A tryptophan on one of the target's helices stands out at this site, with several binder side chains gathered around it. The target is a metallopeptidase domain-containing protein from Actinomycetes, and the binder is a helical, 92-residue minibinder. Every structure and effect on binding here was computed, and none was measured.

Target: MGVCDVLDGWDDAGPNSGRVDDVRGFVDELLESWGFDAPNWSDQMPAGYEDAAGVYTRNDDTIHLNPDIFEGDASDALNVAIHEGLHASMDQMGWNDPDLLEELMAAGAGYQALEDLVQGCQNPTESGAPSDMPSYPWVSSEG

Starting binder: MSINELFDYLRDPSREFVRKFAKLKDSEGERRLRRNFQDRVHGYLSVVVDNEGESLDEEVLKLMLMVLGIMRIFSPKYDRLYERVRRLYEAR

A model of the two together, with the target as the first chain:
């Protein structure tokens, strides 16, 4: 599943199921394409973290995504989910390096980059904008 | 190359352009600096793979896949090196 597939269905999908499934599936495929195991997922935030957008808990290898992140823009949800996916991936290898995590987010999954992808997917043919935005199969373990 | 050498390269604070653009609110400046970082990392990893590819540890290959995998979200430009690293990883 590519990022534009997530975005194409976003407005019609509900925040409690369709958006959640698409975001989780995107991150699962992303991590697996790098040779990491997909983590467990939860829609229940850990005690004391009810206001956090996302949390990765090491002891049970679980990404927790606050249901509130699915009420707004797809780019916000993707940014949070990819960030927690990096925590899960780095934990699998014992890579406890928050500076590297932030460099990787800045390099490829920063908020502005995701906003540009959202705009490209939503308006692929109407504008004179370059059509080289994210329609390519950069993500898909299903081929 | 060792995993620690790759970590040191990726998080070297003297490479100011990446650290700078992560704090920018200017979308065009951010895109330019992000692209420059991506291109420098791509060139570096390409040389490492060319010179040492078959001798790289599994851990180094997985970190390379993560880095290239993130960068290829926005550009097919990195797909060829990503696939080279993936083949090396799968051949282990």
């Amino acid at each position: 599943m590519g990022v534009c597939d997530v975005l194409d269905g976003w407005d019609d999908a509900g925040p409690n199921s369709g958006r959640v499934d698409d975001v989780r599936g995107f991150v699962d495929e992303l991590l697996e394409s790098w040779g990491f195991d997909a983590p467990n997922w939860s829609d229940q935030m850990p005690a004391g973290y009810e206001d956090a957008a996302g949390v990765y808990t090491r002891n049970d290898d679980t990404i927790h995504l606050n249901p509130d992140i699915f009420e707004g823009d797809a780019s916000d949800a993707l940014n949070v989910a990819i960030h927690e996916g990096l925590h899960a991936s780095m934990d699998q290898m014992g890579w406890n390096d928050p500076d590297l995590l932030e460099e990787l987010m800045a390099a490829g999954a920063g908020y502005q980059a995701l906003e540009d992808l959202v705009q490209g997917c939503q308006n692929p043919t109407e504008s004179g904008a370059p059509s080289d935005m994210p329609s390519y199969p950069w993500v898909s373990s299903e081929g | 190359m060792s995993i620690n050498e790759l970590f040191d390269y990726l998080r070297d604070p003297s490479r100011e352009f990446v650290r700078k653009f992560a704090k920018l609110k200017d979308s065009e400046g951010e895109r330019r600096l992000r692209r420059n970082f991506q291109d420098r990392v791509h060139g570096y990893l390409s040389v490492v793979v060319d010179n040492e590819g078959e001798s790289l540890d599994e851990e180094v290959l997985k970190l390379m896949l993560m880095v290239l995998g993130i960068m290829r979200i926005f550009s097919p430009k990195y797909d060829r090196l990503y696939e080279r690293v993936r083949r090396l990883y799968e051949a282990r």

That tryptophan, the target's Trp34, lay in a hydrophobic patch with Leu86 and Leu104, facing the binder's fourth helix. Each mutant was compared with the parent sequence, meaning the best design up to that point.

## Mutant 1: positions 10, 27 and 34

The predicted effect of p.Leu10Ser + p.Ser27Gln + p.Arg34Val on binding was a large reduction. In the parent, Leu10 had rested on the target's Leu100, Ser27 on Gln112, and Arg34 on Ala107 and Ala113. The mutant could not be placed reliably. Shortening two side chains may have cost packing, but no swap was tested separately.

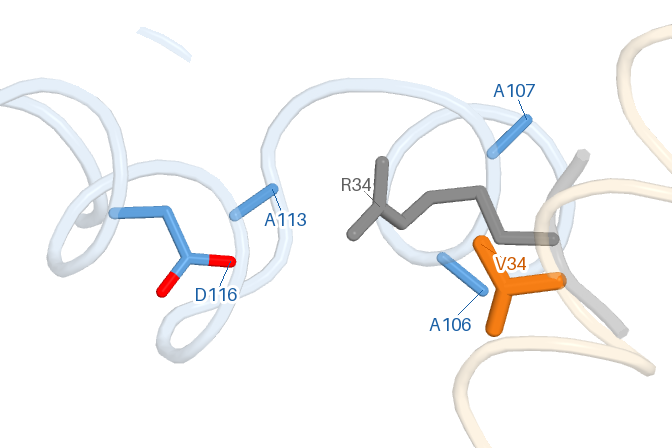
The p.Arg34Val swap on the parent's pose near target Ala107, Ala113 and Asp116, with the old side chain gray, the new one orange and target residues blue. The close-ups each come from a single predicted structure, whose polar contacts are dashed; only those that persist from model to model count as bonds in the text.

## Mutant 2: positions 11 and 37

With p.Arg11Pro + p.Phe37Ile, the binder was expected to bind much less avidly. Arg11 had formed a salt bridge with the target's Asp97, and Phe37 had covered Ala107. No dependable pose emerged. Proline might have constrained the loop, or isoleucine might have lacked the ring's reach.

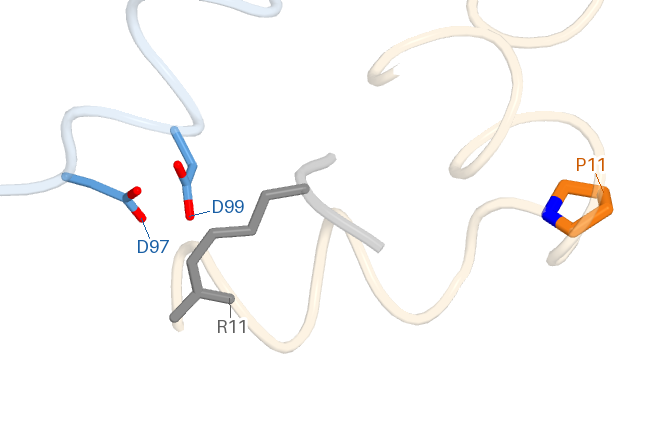
The p.Arg11Pro swap on the parent's pose, near target Asp97 and Asp99.

## Mutant 3: position 37

Between the parent sequence and p.Phe37Tyr, neither was the clearly better predicted binder. The pose shifted, but tyrosine lay against the target's Ala107 as phenylalanine had, suggesting room for a hydroxyl. The parent stayed.

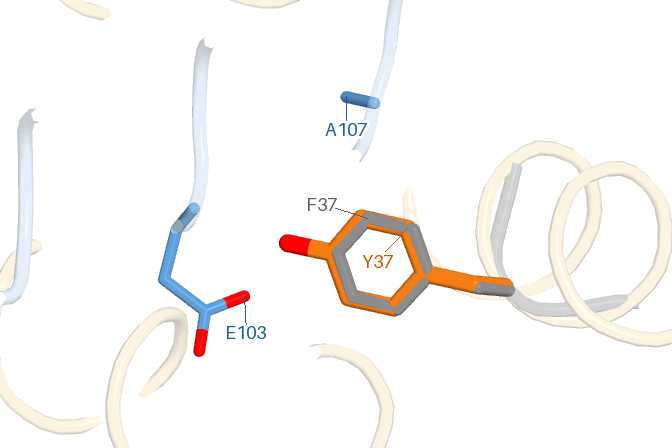
The p.Phe37Tyr swap near target Glu103 and Ala107, with the old binder laid onto the new pose.

## Mutant 4: position 70

Taken alone, p.Ile70Arg was predicted to bind far less tightly than the parent. Ile70 had nestled among the target's Trp34, Leu86, Leu104 and Gly108, and its replacement left the pose uncertain. Burying a long, charged side chain among these nonpolar neighbours was probably too costly.

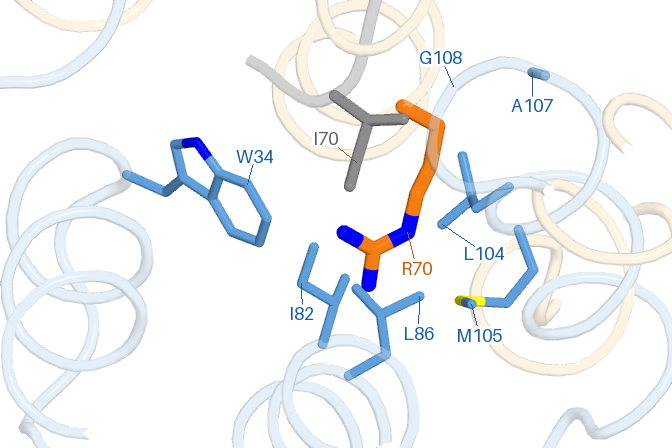
The p.Ile70Arg swap on the parent's pose, among target Trp34, Leu86, Leu104 and Gly108.

## Mutant 5: positions 30, 66 and 74

The model suggested that p.Glu30Arg + p.Met66Gln + p.Phe74Tyr left affinity much lower. Glu30 had only grazed the target's Gln112, whereas Met66 had reached Trp34, Phe36, Leu86 and Met90, among others, and Phe74 had lain against Leu114 and Leu117. Adding polar groups at two greasy sites could explain why no convincing complex formed.

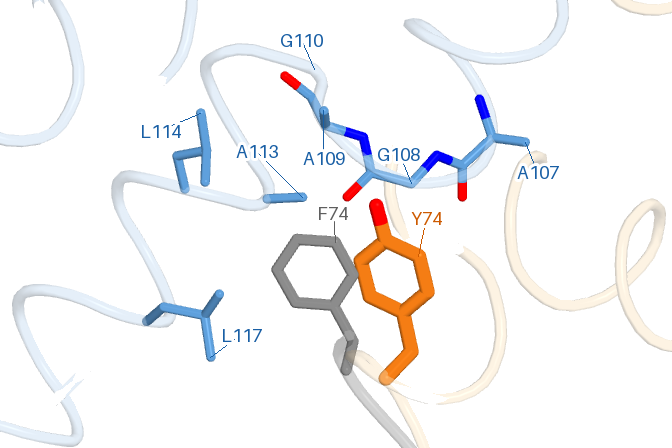
The p.Phe74Tyr swap on the parent's pose, near target Ala113, Leu114 and Leu117.

## Mutant 6: positions 59, 65 and 74

For p.Glu59Asn + p.Leu65Phe + p.Phe74Leu, the computed effect was a steep drop in binding. Glu59 had hydrogen-bonded to the target's Trp95, Leu65 had leaned on Trp34, and Phe74 had covered the patch around Leu114. The new pose was unreliable. Positions 65 and 74 remained hydrophobic, so shape may have mattered.

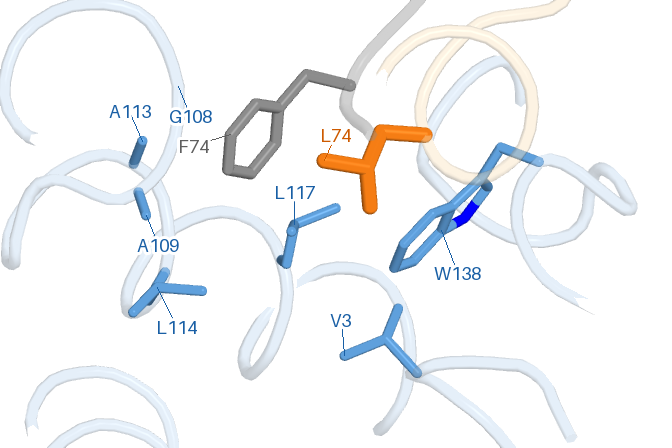
The p.Phe74Leu swap on the parent's pose, near target Ala113, Leu114 and Leu117.

## Mutant 7: position 73

Carrying p.Ile73Tyr, the binder was predicted to hold the target less avidly. Ile73 had just brushed the target's Leu117, and tyrosine yielded no trustworthy pose. So light a contact explains little, though the ring may have been too bulky.

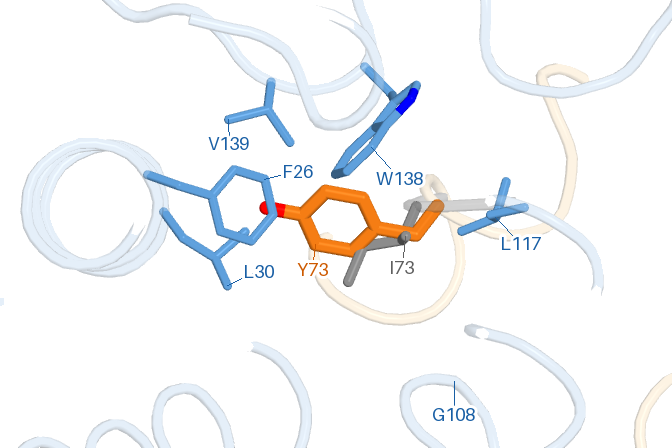
The p.Ile73Tyr swap on the parent's pose, near target Phe26, Leu117 and Trp138.

## Mutant 8: positions 70 and 73

Of the parent and p.Ile70Arg + p.Ile73Thr, the better predicted binder was the parent, by far. Ile70 had packed beside the target's Trp34 and Ile73 had skimmed Leu117, but the mutant's placement was uncertain. Arginine had already caused a large setback alone, and threonine did not rescue it.

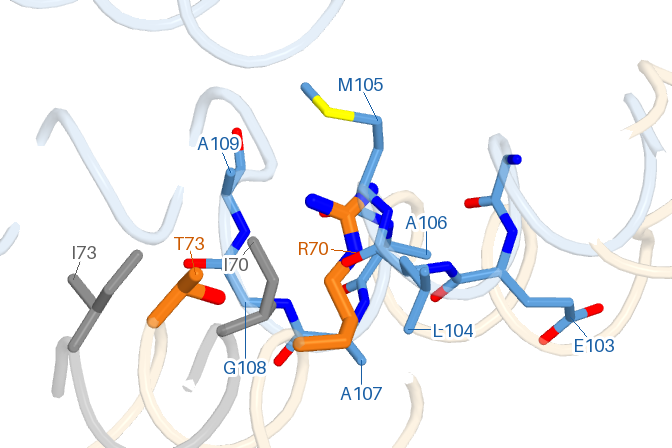
The p.Ile70Arg + p.Ile73Thr swaps on the parent's pose, near target Leu104, Ala107 and Gly108.

## Mutant 9: position 11

On its own, p.Arg11His was expected to bind more tightly than the parent. Arginine's salt bridge to the target's Asp97 became a hydrogen bond, and histidine also packed against Asp99 and Leu100. The pose shifted, bringing the binder's Arg86 against the target's Ser33. A compact polar ring seemingly suited this mix of acidic and nonpolar neighbours. This mutant became the parent.

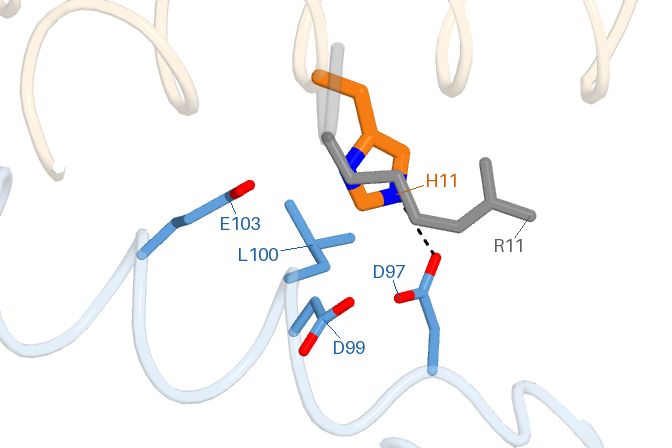
The p.Arg11His swap beside target Asp97, Asp99, Leu100 and Glu103.

## Mutant 10: positions 27 and 37

According to the model, p.Ser27Arg + p.Phe37Tyr lowered affinity sharply. Ser27 had made glancing contact with the target's Gln112, and Phe37 had covered Ala107. No settled pose remained. Tyrosine had been neutral in the earlier parent, so suspicion fell on the bulky arginine.

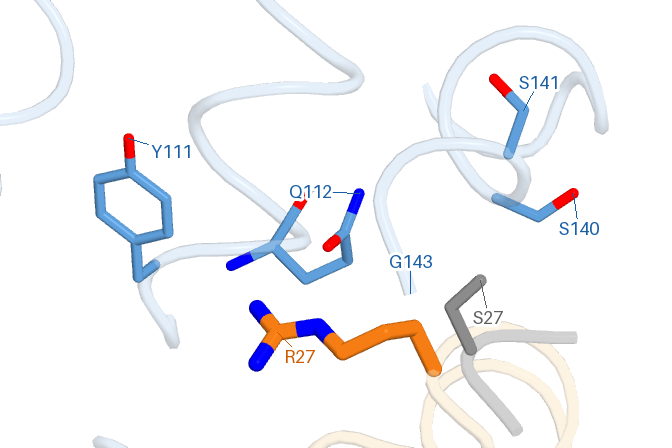
The p.Ser27Arg swap on the parent's pose, near target Tyr111 and Gln112.

## Mutant 11: positions 59, 69 and 82

The modelled effect of p.Glu59Ile + p.Gly69Leu + p.Tyr82Leu was a large loss of binding. Glu59 had hydrogen-bonded to the target's Trp95 and Tyr82 to Ser33, while Gly69 had sat close to Leu30 and Trp34. The mutant lacked a credible pose. Leucine may have crowded the space glycine left open, though the swaps cannot be disentangled.

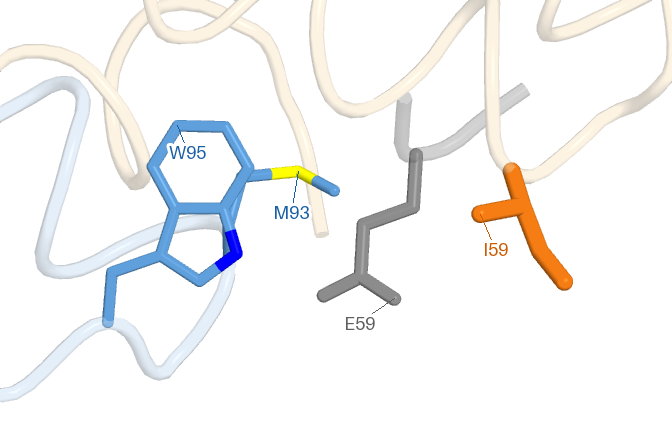
The p.Glu59Ile swap on the parent's pose, beside target Met93 and Trp95.

## Mutant 12: positions 35, 66 and 75

With p.Arg35Ser + p.Met66Tyr + p.Ser75Tyr, predicted binding was far weaker. Arg35 had scarcely met the target's Asp132, and Ser75 had no lasting partner. Met66, however, had filled the pocket by Trp34 and Phe36. A rigid ring replacing that flexible chain is one plausible reason the pose became doubtful.

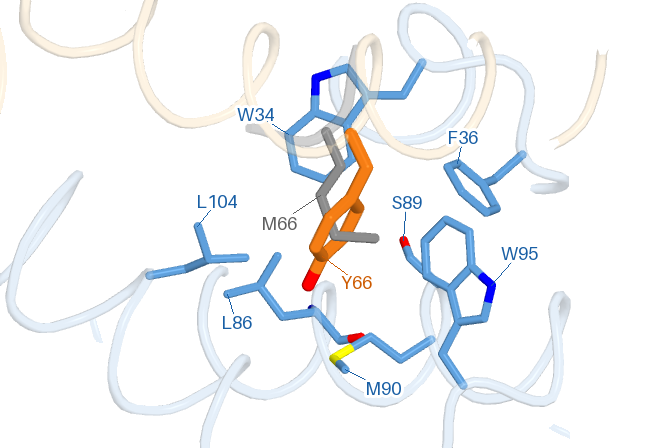
The p.Met66Tyr swap on the parent's pose, among target Trp34, Phe36, Leu86 and Trp95.

## Mutant 13: position 28

Between the parent and p.Glu28Ile, the prediction strongly favored the parent. Glu28, in the third helix, had no consistent contact with the target, yet the mutant could not be positioned with confidence. The contacts do not explain this result.

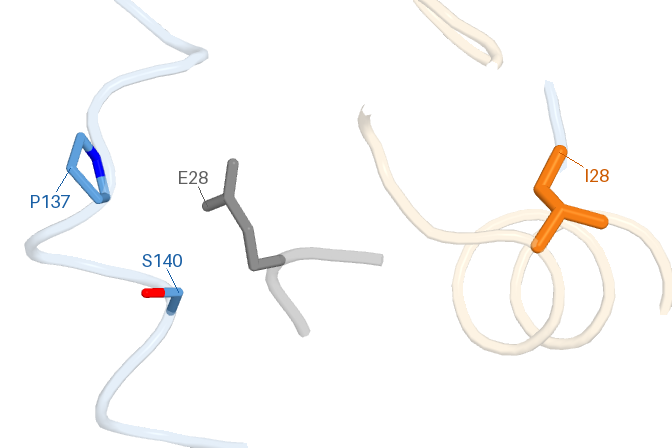
The p.Glu28Ile swap on the parent's pose, with target Pro137 and Ser140.

## Mutant 14: positions 7, 82 and 89

Taken together, p.Phe7Lys + p.Tyr82Phe + p.Tyr89Leu were predicted to tighten binding. Lys7 kept phenylalanine's contacts with the target's Trp95 and Leu100, presumably through its hydrocarbon stem. Phe82 lost the hydrogen bonds to Ser33 but packed on Ser33 and Trp34. Leu89 gave up a hydrogen bond to Gly35's backbone and only brushed Trp34.

As the pose shifted, the binder's Leu63 reached Leu100 and the backbone of its Leu65 hydrogen-bonded to Trp34, while its Glu59 drew away from Met93 and Trp95. The new seating may have outweighed the lost bonds. No swap could be credited individually, and all three were carried forward.

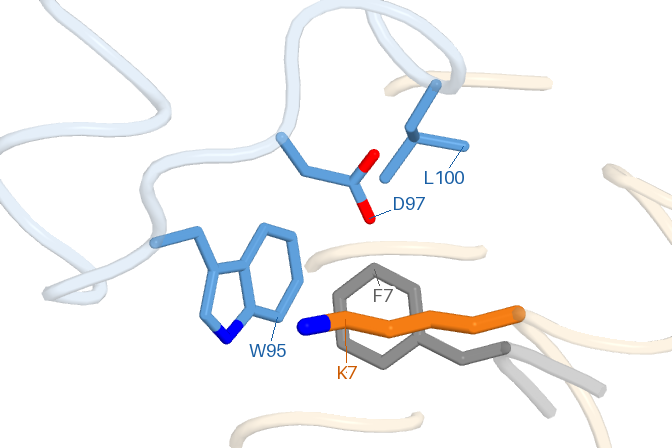
The p.Phe7Lys swap beside target Trp95, Asp97 and Leu100.

## Mutant 15: positions 7 and 31

The model put affinity much lower after p.Lys7Pro + p.Arg31Gln. Lys7 had rested on the target's Trp95 and Leu100, and Arg31 had paired with Asp116. No reliable pose survived. Proline could have disrupted the first helix, and neutral glutamine cannot form a salt bridge.

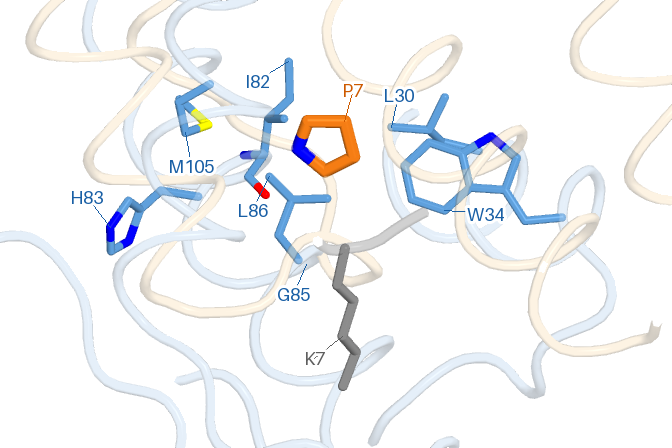
The p.Lys7Pro swap on the parent's pose, with target Leu30, Trp34 and Leu86.

## Mutant 16: positions 37 and 59

The computed effect of p.Phe37Tyr + p.Glu59Ser was an improvement. Tyr37 still covered the target's Ala107, and Ser59, like glutamate, only skimmed Met93 and Trp95. The contact changes came elsewhere as the pose shifted. The binder's Lys7 traded Trp95 for a salt bridge to Asp97, its His11 hydrogen-bonded to Glu103, and its Lys62 to Trp34's backbone. Removing a negative charge may have helped against this acidic target, but serine was never tested alone. Both swaps were kept.

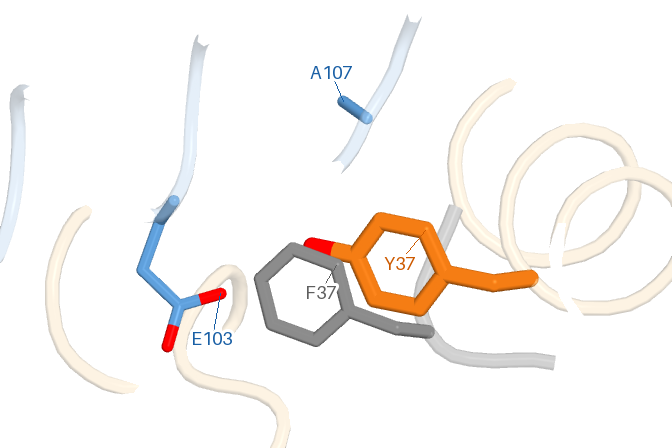
The p.Phe37Tyr swap beside target Glu103 and Ala107.

## What the target wants

Mutant 16 was the best design, predicted to bind far better than the start through a confidently modelled interface. It carried p.Phe7Lys + p.Arg11His + p.Phe37Tyr + p.Glu59Ser + p.Tyr82Phe + p.Tyr89Leu.

Final binder: MSINELKDYLHDPSREFVRKFAKLKDSEGERRLRRNYQDRVHGYLSVVVDNEGESLDESVLKLMLMVLGIMRIFSPKYDRLFERVRRLLEAR

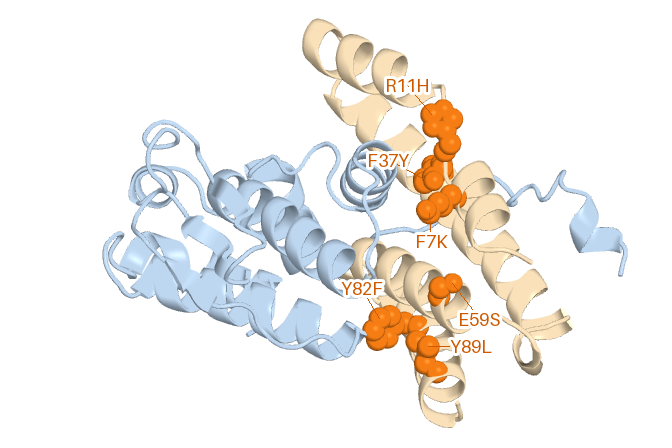
The final complex, with the target pale blue, the binder pale orange and side chains that differ from the start as orange spheres.

The predictions favor a hydrophobic fourth helix. The binder's Leu65, Met66 and Ile70, joined by Phe82 from the next helix, surrounded the target's Trp34. Its Leu63 and Val67 met Leu104, and its Ile73 and Phe74 reached Val3. An aromatic ring at binder position 37 suited the target's Ala107.

Around that core, they favor partners for the target's acids: Lys7 for Asp97, His11 for Glu103, and Arg31 and Arg34 for Asp116. The original hydrogen bonds from binder positions 59, 82 and 89 appeared dispensable.

They disfavor arginine at binder position 70 and tyrosine at 73 within the core, and isoleucine at 28 outside it. More tentatively, since these swaps came in combinations, they argue against replacing Met66 or Phe74, enlarging Ser27 or Gly69, and putting proline at 7 or 11.